A phenylalanine on a helix of the target, a DUF4783 domain-containing protein from Pseudomonas, lay at the centre of the site covered by the starting nanobody. All structures and binding effects described here were model predictions, not experimental findings.

Target sequence: MNKILLVIGMLFSLCATGSEQYDGIPDKFMGLVEKGDHISAVDLIFGGAKGPEKIDAETKFVKEQLLGVLGNFGKYYFHEKISEEKVGSRYARLTYIIGYKEKPLFISFVLYKNEKTWRVRSYTTNSNYKALVKSNNETL

Starting nanobody: QVQLQESGGGLVQAGGSLRLSCAASGNISGINSYGWYRQAPGKEREFVAGIIGSRTAYADSVKGRFTISRDNAKNTVYLQMNSLKPEDTAVYYCAAFDNSLALTYWGQGTQVTVSS

Structure prediction before any mutation:
């Protein structure tokens, strides 16, 4: 169960260029992970709303699970986009490696653009790249 | 690989209590979190409760009546179910989630039947 909330994807940066692709969602996520702001990074995946917006208990549990994964891997060292699979102009799967001291974390985002904005439709994580690719294929 | 075995289900009258157990075995050092789910006849499986370390989450329908807990020495997760209602009748499944959230392991389920 992944309830994906609408993400307002305007990137604002003083004297910096942000990525225009996907309303900057993957770059924003990675920047937050780099800063250790895992709460904001996870909230971005679930639509960005954190305040009085109602979310069910299962969604809260899933958010807590991802927070645990990010915190458990330790200090961020680097990230890199390792693949991008586009289906037309409004749908894509992007896969990143995030490098930590002891091991990498692979994360894939499935992104969808409705009329106006991009949203994360789903994500997949794995510490094993071969297993991540297998899991991604099973969700096509 | 992780194996999960639920136990503790059965028939109980409304207002009664049951304690479900989920014993985990295999490569359990790689488990991030555990959850309890249930599926009533003709319905989709639904979330009941989850535990990550000491943090817990509960579906609104069971909050205040059910308690999830874990015994790390026994590698067992519990669901204490109090004030049971006929609407709680379902097969209850334990789930375990690995550290990268790539895999979910499921038990085979245990039947809980609450009679009025």
């Amino acid at each position: 169960m992944n309830k994906i909330l609408l993400v307002i994807g305007m990137l604002f940066s003083l004297c910096a260029t942000g990525s225009e692709q996907y309303d900057g969602i993957p770059d924003k996520f990675m920047g937050l992970v780099e800063k250790g702001d895992h709460i904001s990074a996870v909230d971005l995946i679930f639509g960005g709303a954190k305040g009085p917006e109602k979310i069910d208990a299962e969604t809260k549990f899933v958010k807590e699970q991802l927070l645990g994964v990010l915190g458990n891997f330790g200090k961020y060292y680097f990230h890199e986009k390792i693949s991008e699979e586009k289906v037309g102009s409004r749908y894509a799967r992007l896969t990143y490696i995030i490098g930590y001291k002891e091991k990498p974390l692979f994360i894939s985002f499935v992104l969808y653009k409705n009329e106006k904005t991009w949203r994360v439709r789903s994500y997949t994580t794995n510490s094993n790249y071969k297993a991540l690719v297998k899991s991604n294929n099973e969700t096509l | 690989q992780v194996q999960l075995q639920e136990s503790g289900g059965g028939l109980v009258q409304a207002g009664g209590s049951l304690r479900l157990s989920c014993a985990a075995s295999g490569n359990i050092s790689g488990i991030n979190s555990y959850g309890w789910y249930r599926q009533a006849p003709g319905k989709e499986r639904e979330f009941v409760a989850g535990i990550i370390g000491s943090r817990t989450a509960y579906a609104d329908s069971v909050k205040g009546r059910f308690t999830i807990s874990r015994d790390n020495a026994k590698n067992t997760v519990y669901l204490q179910m109090n004030s049971l209602k006929p609407e709680d009748t379902a097969v209850y499944y334990c789930a375990a989630f690995d550290n990268s959230l790539a895999l979910t392991y499921w038990g085979q389920g245990t039947q809980v039947t609450v009679s009025s």

Numbering ran sequentially along each chain, without an antibody scheme. In the starting design, the first baseline, binder residues Ser33, Phe47, Ile52 and Phe97 surrounded that phenylalanine, target Phe61. Ser33 also hydrogen-bonded to target Gln65, binder Arg55 formed a salt bridge with target Glu64, and CDR3 reached a target strand at Thr125 and Asn126.

Predicted binding after Gly50Arg, in CDR2, was sharply reduced. The glycine had only grazed target Phe61, and the mutant could not be placed reliably on the target. There was probably no room for a long, charged side chain beside that ring.

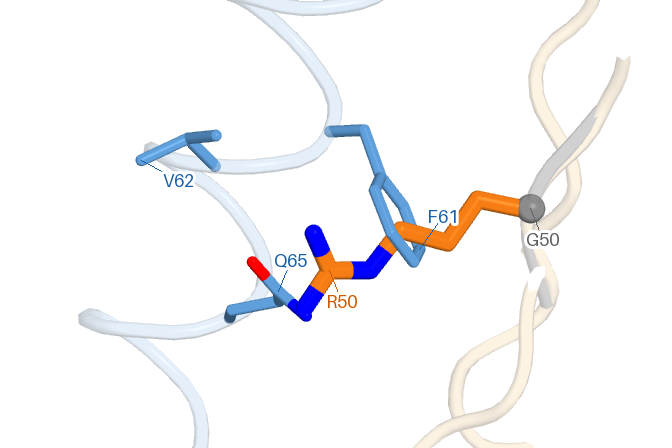
Gly50Arg laid onto the baseline pose near target Phe61, Val62 and Gln65, with the old residue gray, the new one orange and the target's residues blue. The close-ups each come from a single predicted structure, whose polar contacts are dashed; the description keeps to bonds found in a majority of the models.

The mutant carrying Ser33Tyr in CDR1 and Phe97Met in CDR3 was predicted to bind far less strongly than the baseline. Both original residues had met target Phe61 and Gln65, and no dependable pose remained. Tyrosine may have crowded the space where serine made its hydrogen bond, although the two effects were not separated.

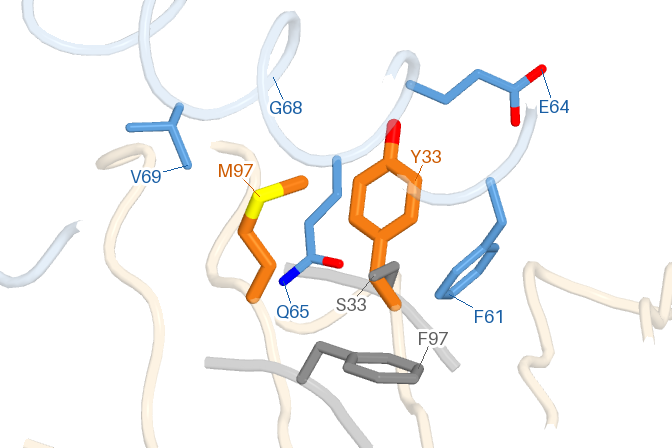
Ser33Tyr and Phe97Met with target Phe61, Gln65 and Val69.

With Tyr34Leu in CDR1 and Leu101Phe in CDR3, the modelled binder appeared to hold the target less tightly. Position 34 stayed at the fringe of target Phe61. Leu101 had rested against target Gln65, Leu66 and Val69, whereas Phe101 made a backbone hydrogen bond with target Ser127. The pose moved, and binder Ser100 lost its bond to target Thr125, an exchange that apparently did not pay.

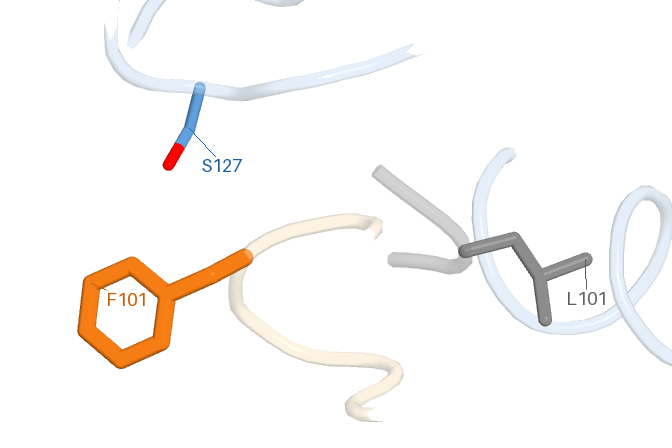
Leu101Phe beside target Ser127, with the old binder laid onto the new pose.

Computed binding fell after Asn32Gly and Tyr34Leu in CDR1, together with Ser100Gly and Ala102Leu in CDR3. The CDR1 positions had little contact before or after. In a shifted pose, Leu102 reached target Val69 and Phe73, and the backbone bond at position 100 switched from target Thr125 to Lys103. Binder Leu101 left target Gln65 and Leu66, however, and binder Phe97 left target Phe61, perhaps outweighing the gains.

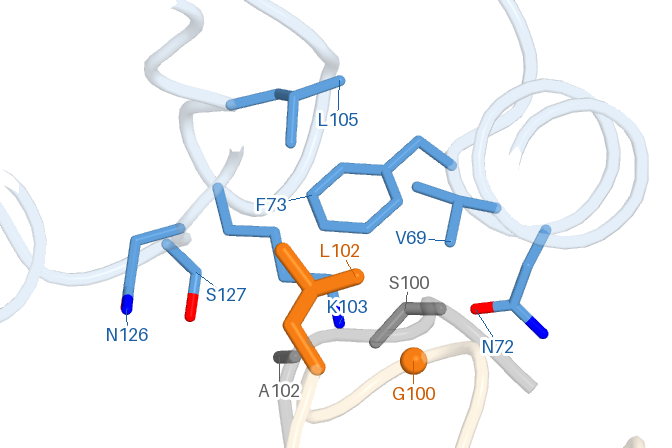
Ala102Leu and Ser100Gly near target Val69, Phe73 and Lys103, with the old binder laid onto the new pose.

The CDR2 mutant Ile52Arg was expected to bind less strongly than the baseline. Isoleucine had lain against target Phe61, Glu64 and Gln65. Arginine kept the latter two contacts but traded packing against Phe61 for a hydrogen bond to its backbone. The binder also shifted, drawing its Ser100 off the target strand, which may have added to the cost.

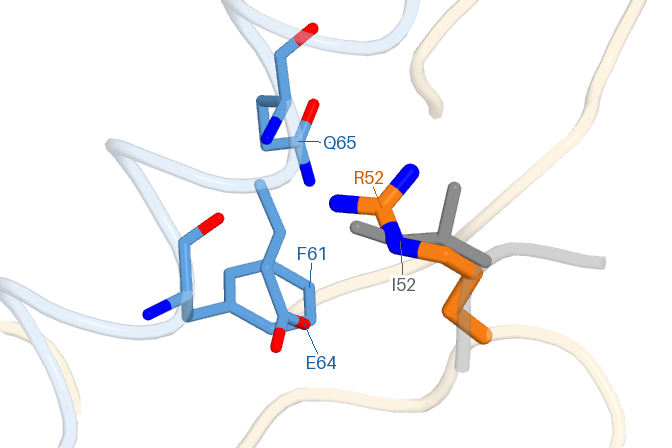
Ile52Arg with target Phe61, Glu64 and Gln65.

With Ser33Lys and Phe97Ile, the binder was predicted to grip far less tightly. It found no credible pose to replace the one in which these positions met target Phe61 and Gln65. Burying a charged lysine in place of a small serine was a plausible cause, but so was losing the aromatic ring.

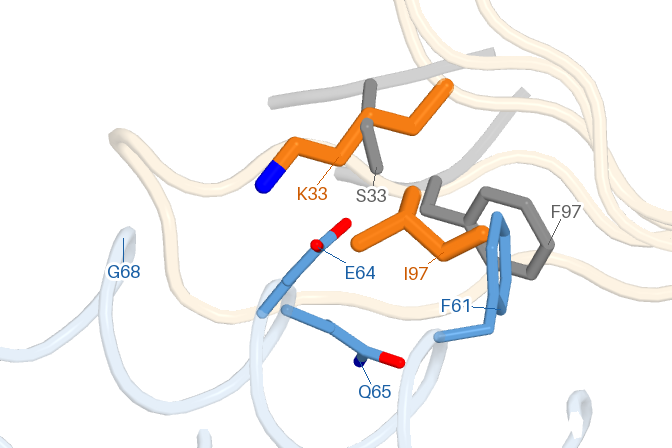
Ser33Lys and Phe97Ile with target Phe61, Glu64 and Gln65.

Predicted binding dropped steeply after Ser33Phe and Ser100Gly, and the mutant's placement was uncertain. Phenylalanine could not reproduce the serine side chain's hydrogen bond to target Gln65, whereas glycine could in principle keep a backbone bond to target Thr125. Suspicion therefore fell again on bulk at position 33.

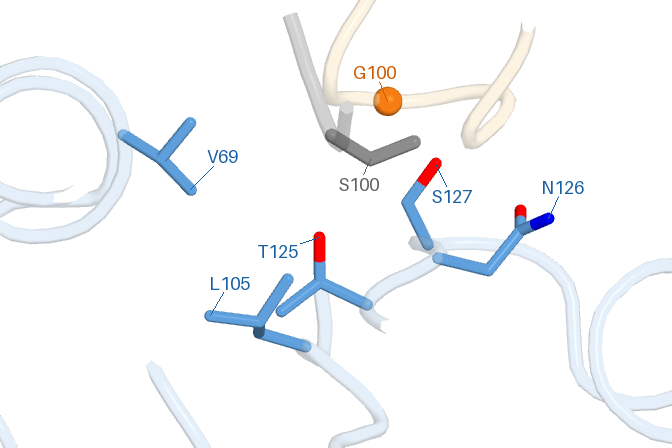
Ser100Gly laid onto the baseline pose near target Thr125, Asn126 and Ser127.

The mutant combining Ile52Pro and Ala102Tyr was computed to bind much more weakly than the baseline. Ile52 had covered part of the target helix and Ala102 had touched target Asn126, but now no trustworthy pose emerged. Proline might have distorted CDR2, or tyrosine might have collided with the strand.

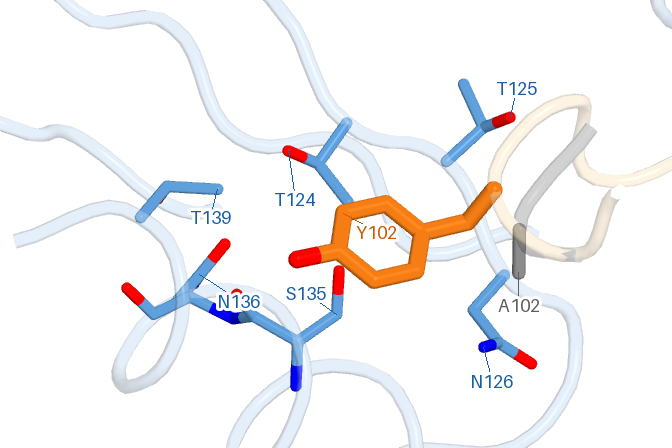
Ala102Tyr laid onto the baseline pose near target Thr124, Thr125 and Asn126.

With Asn32Arg and Ile52Pro, binding appeared weaker in the model. Arg32 lost the asparagine's glancing helix contacts, and Pro52 retained only target Phe61. As the pose moved, binder Ser100 left the strand. Since proline permitted a pose here, tyrosine seemed the likelier problem in the preceding mutant.

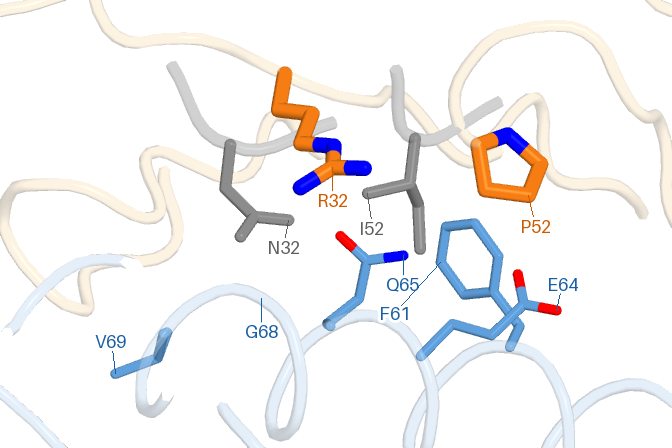
Ile52Pro and Asn32Arg with target Phe61, Gln65 and Gly68.

Predicted binding improved after Leu103Gln in CDR3, and this mutant became the baseline. Leucine had made no lasting contact, while the glutamine amide hydrogen-bonded to target Asn126, a suitably polar partner. The binder resettled with its Asn99 against target Gly68, Val69 and Asn72, giving up contacts that included binder Phe97 with target Phe61. Similar shifts had accompanied poorer mutants, so the new hydrogen bond seemed the better explanation.

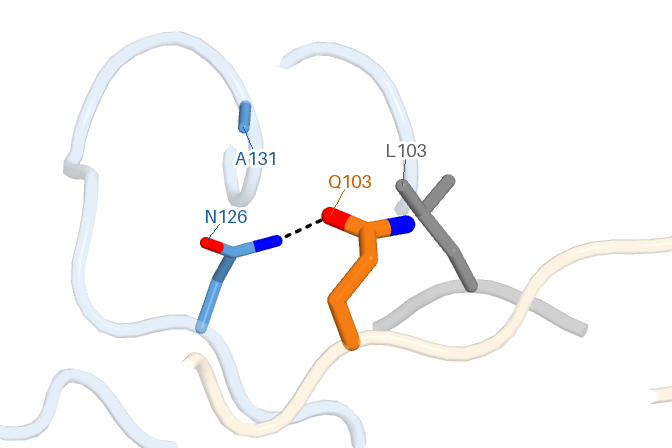
Leu103Gln with target Asn126 and Ala131.

The mutant with Ile52Ser and Phe97Asn was predicted to bind about as strongly as the new baseline, and was not kept. Ser52 held target Phe61 but lost Glu64, while Asn97 lost target Val69 and only brushed Gln65. A new salt bridge from binder Glu44 to target Arg121, and contact between binder Ala57 and target Phe61, may have compensated.

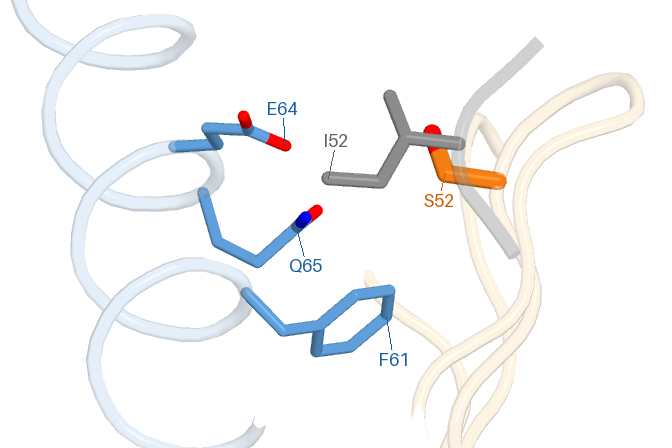
Ile52Ser with target Phe61, Glu64 and Gln65.

With Ala102Tyr alone, the modelled binder appeared to hold far less tightly. In the baseline, alanine nestled among target Val69, Phe73, Thr125 and Asn126, its backbone bonded to Thr125. Tyrosine left no reliable pose, suggesting that this recess could not take so large a ring.

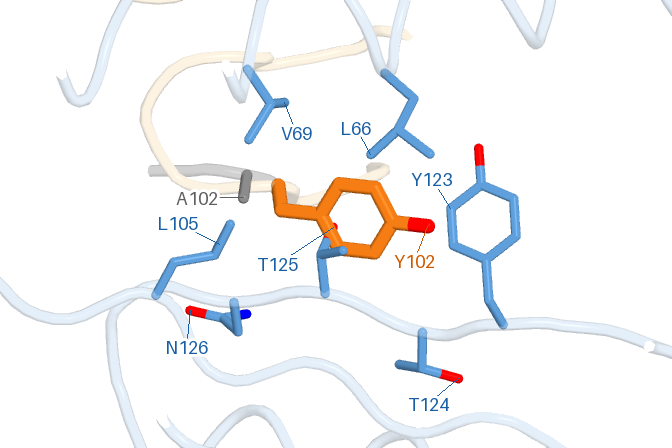
Ala102Tyr laid onto the baseline pose near target Val69, Leu105, Thr125 and Asn126.

Computed binding rose after Ala57Met and Tyr58Phe in CDR2, and both were carried forward. The binder's alanine had scarcely reached the helix, but the longer, flexible methionine lay against target Lys60 and Phe61. Position 58 merely skimmed target Ala57 with either ring. Added nonpolar contact from methionine was the likelier source of the gain, though neither mutation was tested alone.

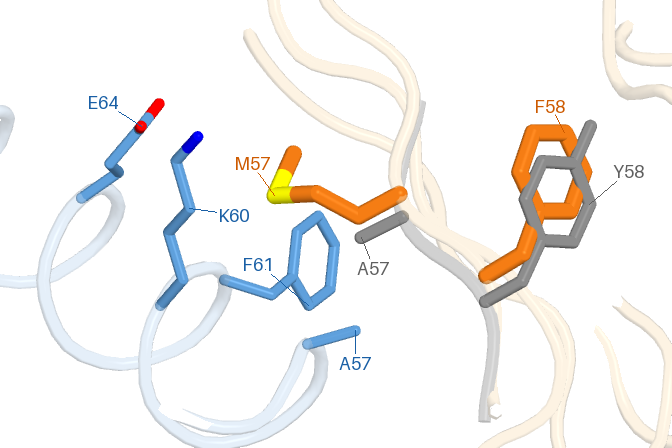
Binder mutations Ala57Met and Tyr58Phe with target Ala57, Lys60, Phe61 and Glu64.

The CDR3 mutant bearing Phe97Ser, Ser100Tyr, Leu101Tyr and Ala102Leu was expected to bind less strongly than the baseline. Ser97 hydrogen-bonded to target Gln65 and Tyr100 leaned on target Lys103. However, position 101 lost its backbone bonds to target Ser127, position 102 its bond to target Thr125, and binder Gln103 its bond to target Asn126. The bulkier side chains may have pried the loop from the strand.

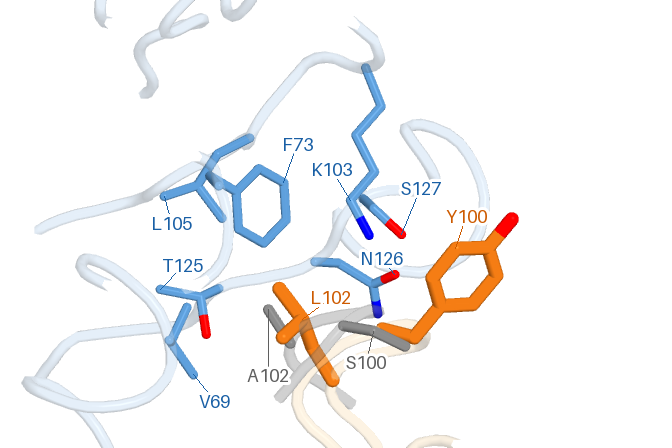
Ala102Leu and Ser100Tyr with target Phe73, Lys103, Thr125 and Ser127.

With Ser100Asp, the binder was predicted to hold about as tightly, so the baseline stood. Aspartate kept the backbone bond to target Lys103 and added a hydrogen bond to target Asn72, while binder Asn99 gained bonds to the helix. These extra contacts did not explain the flat result.

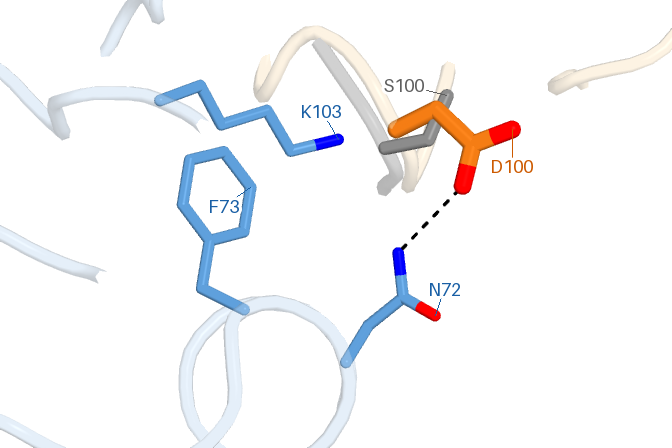
Ser100Asp with target Asn72, Phe73 and Lys103.

Modelled binding was essentially unchanged after Asn99Phe in CDR3, which was not retained. The ring extended contact from target Gly68 and Asn72 to Gln65 and Val69. Binder Ala102 lost its backbone bond to target Thr125, possibly cancelling the benefit.

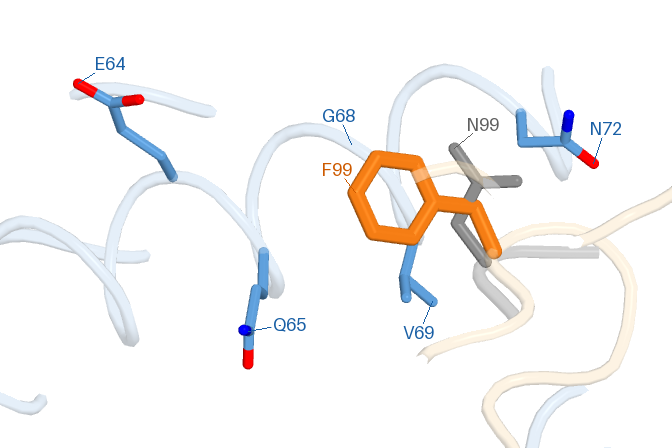
Asn99Phe with target Gln65, Gly68, Val69 and Asn72.

The mutant with Ser54Gly in CDR2 and Asn99Leu, Ser100Asp and Thr104Asn in CDR3 was predicted to bind more strongly than the baseline, and replaced it. Leu99 added target Val69 to the contacts with Gly68 and Asn72, a good match for that largely nonpolar patch. Asp100 hydrogen-bonded to target Asn72 and this time also formed a salt bridge with target Lys103. Position 54 had no consistent contact, and Asn104 only grazed target Gln65. Because Ser100Asp alone had been neutral, the gain presumably needed at least one of its companions.

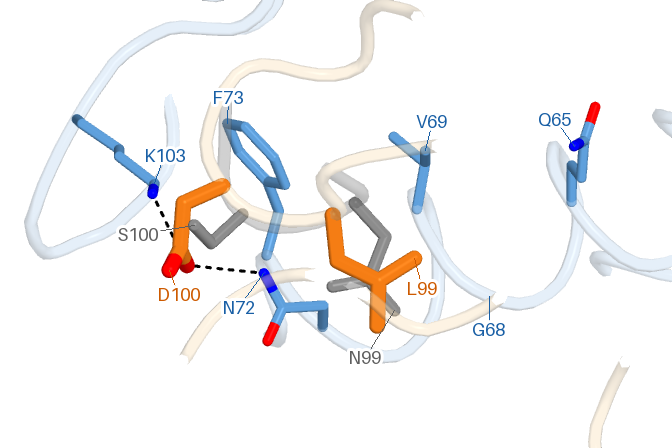
Asn99Leu and Ser100Asp with target Gly68, Val69, Asn72 and Lys103.

That mutant was the best design overall, with predicted binding far better than at the start. It carried Ser54Gly, Ala57Met, Tyr58Phe, Asn99Leu, Ser100Asp, Leu103Gln and Thr104Asn.

Final nanobody: QVQLQESGGGLVQAGGSLRLSCAASGNISGINSYGWYRQAPGKEREFVAGIIGGRTMFADSVKGRFTISRDNAKNTVYLQMNSLKPEDTAVYYCAAFDLDLAQNYWGQGTQVTVSS

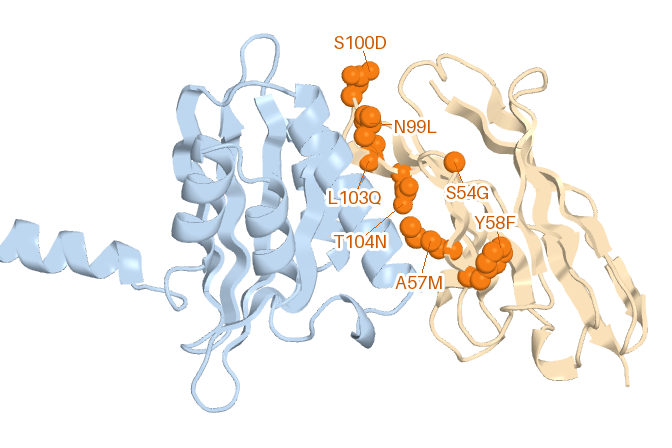
The final complex, with the target pale blue, the binder pale orange and side chains that differ from the start as orange spheres.

The predictions favored a binder that enclosed target Phe61 with nonpolar side chains, here Phe47, Ile52 and Met57, while a small Ser33 hydrogen-bonded to target Gln65 and Arg55 paired with target Glu64. Farther along the helix, binder Phe97 and Leu99 covered target Val69, although Phe97 and Ile52 had been replaceable together at little predicted cost. The preferred CDR3 set an acidic residue at 100 beside target Lys103, bonded the backbones of Leu101 and a small Ala102 to target Ser127 and Thr125, and offered polar Gln103 to target Asn126, a contact that persisted in the final model without its hydrogen bond. The predictions disfavored arginine at binder positions 50 and 52 and tyrosine at 102. On the weaker evidence of combined mutations, they also argued against large residues at 33, proline at 52, aromatic rings at 101 and leucine at 102.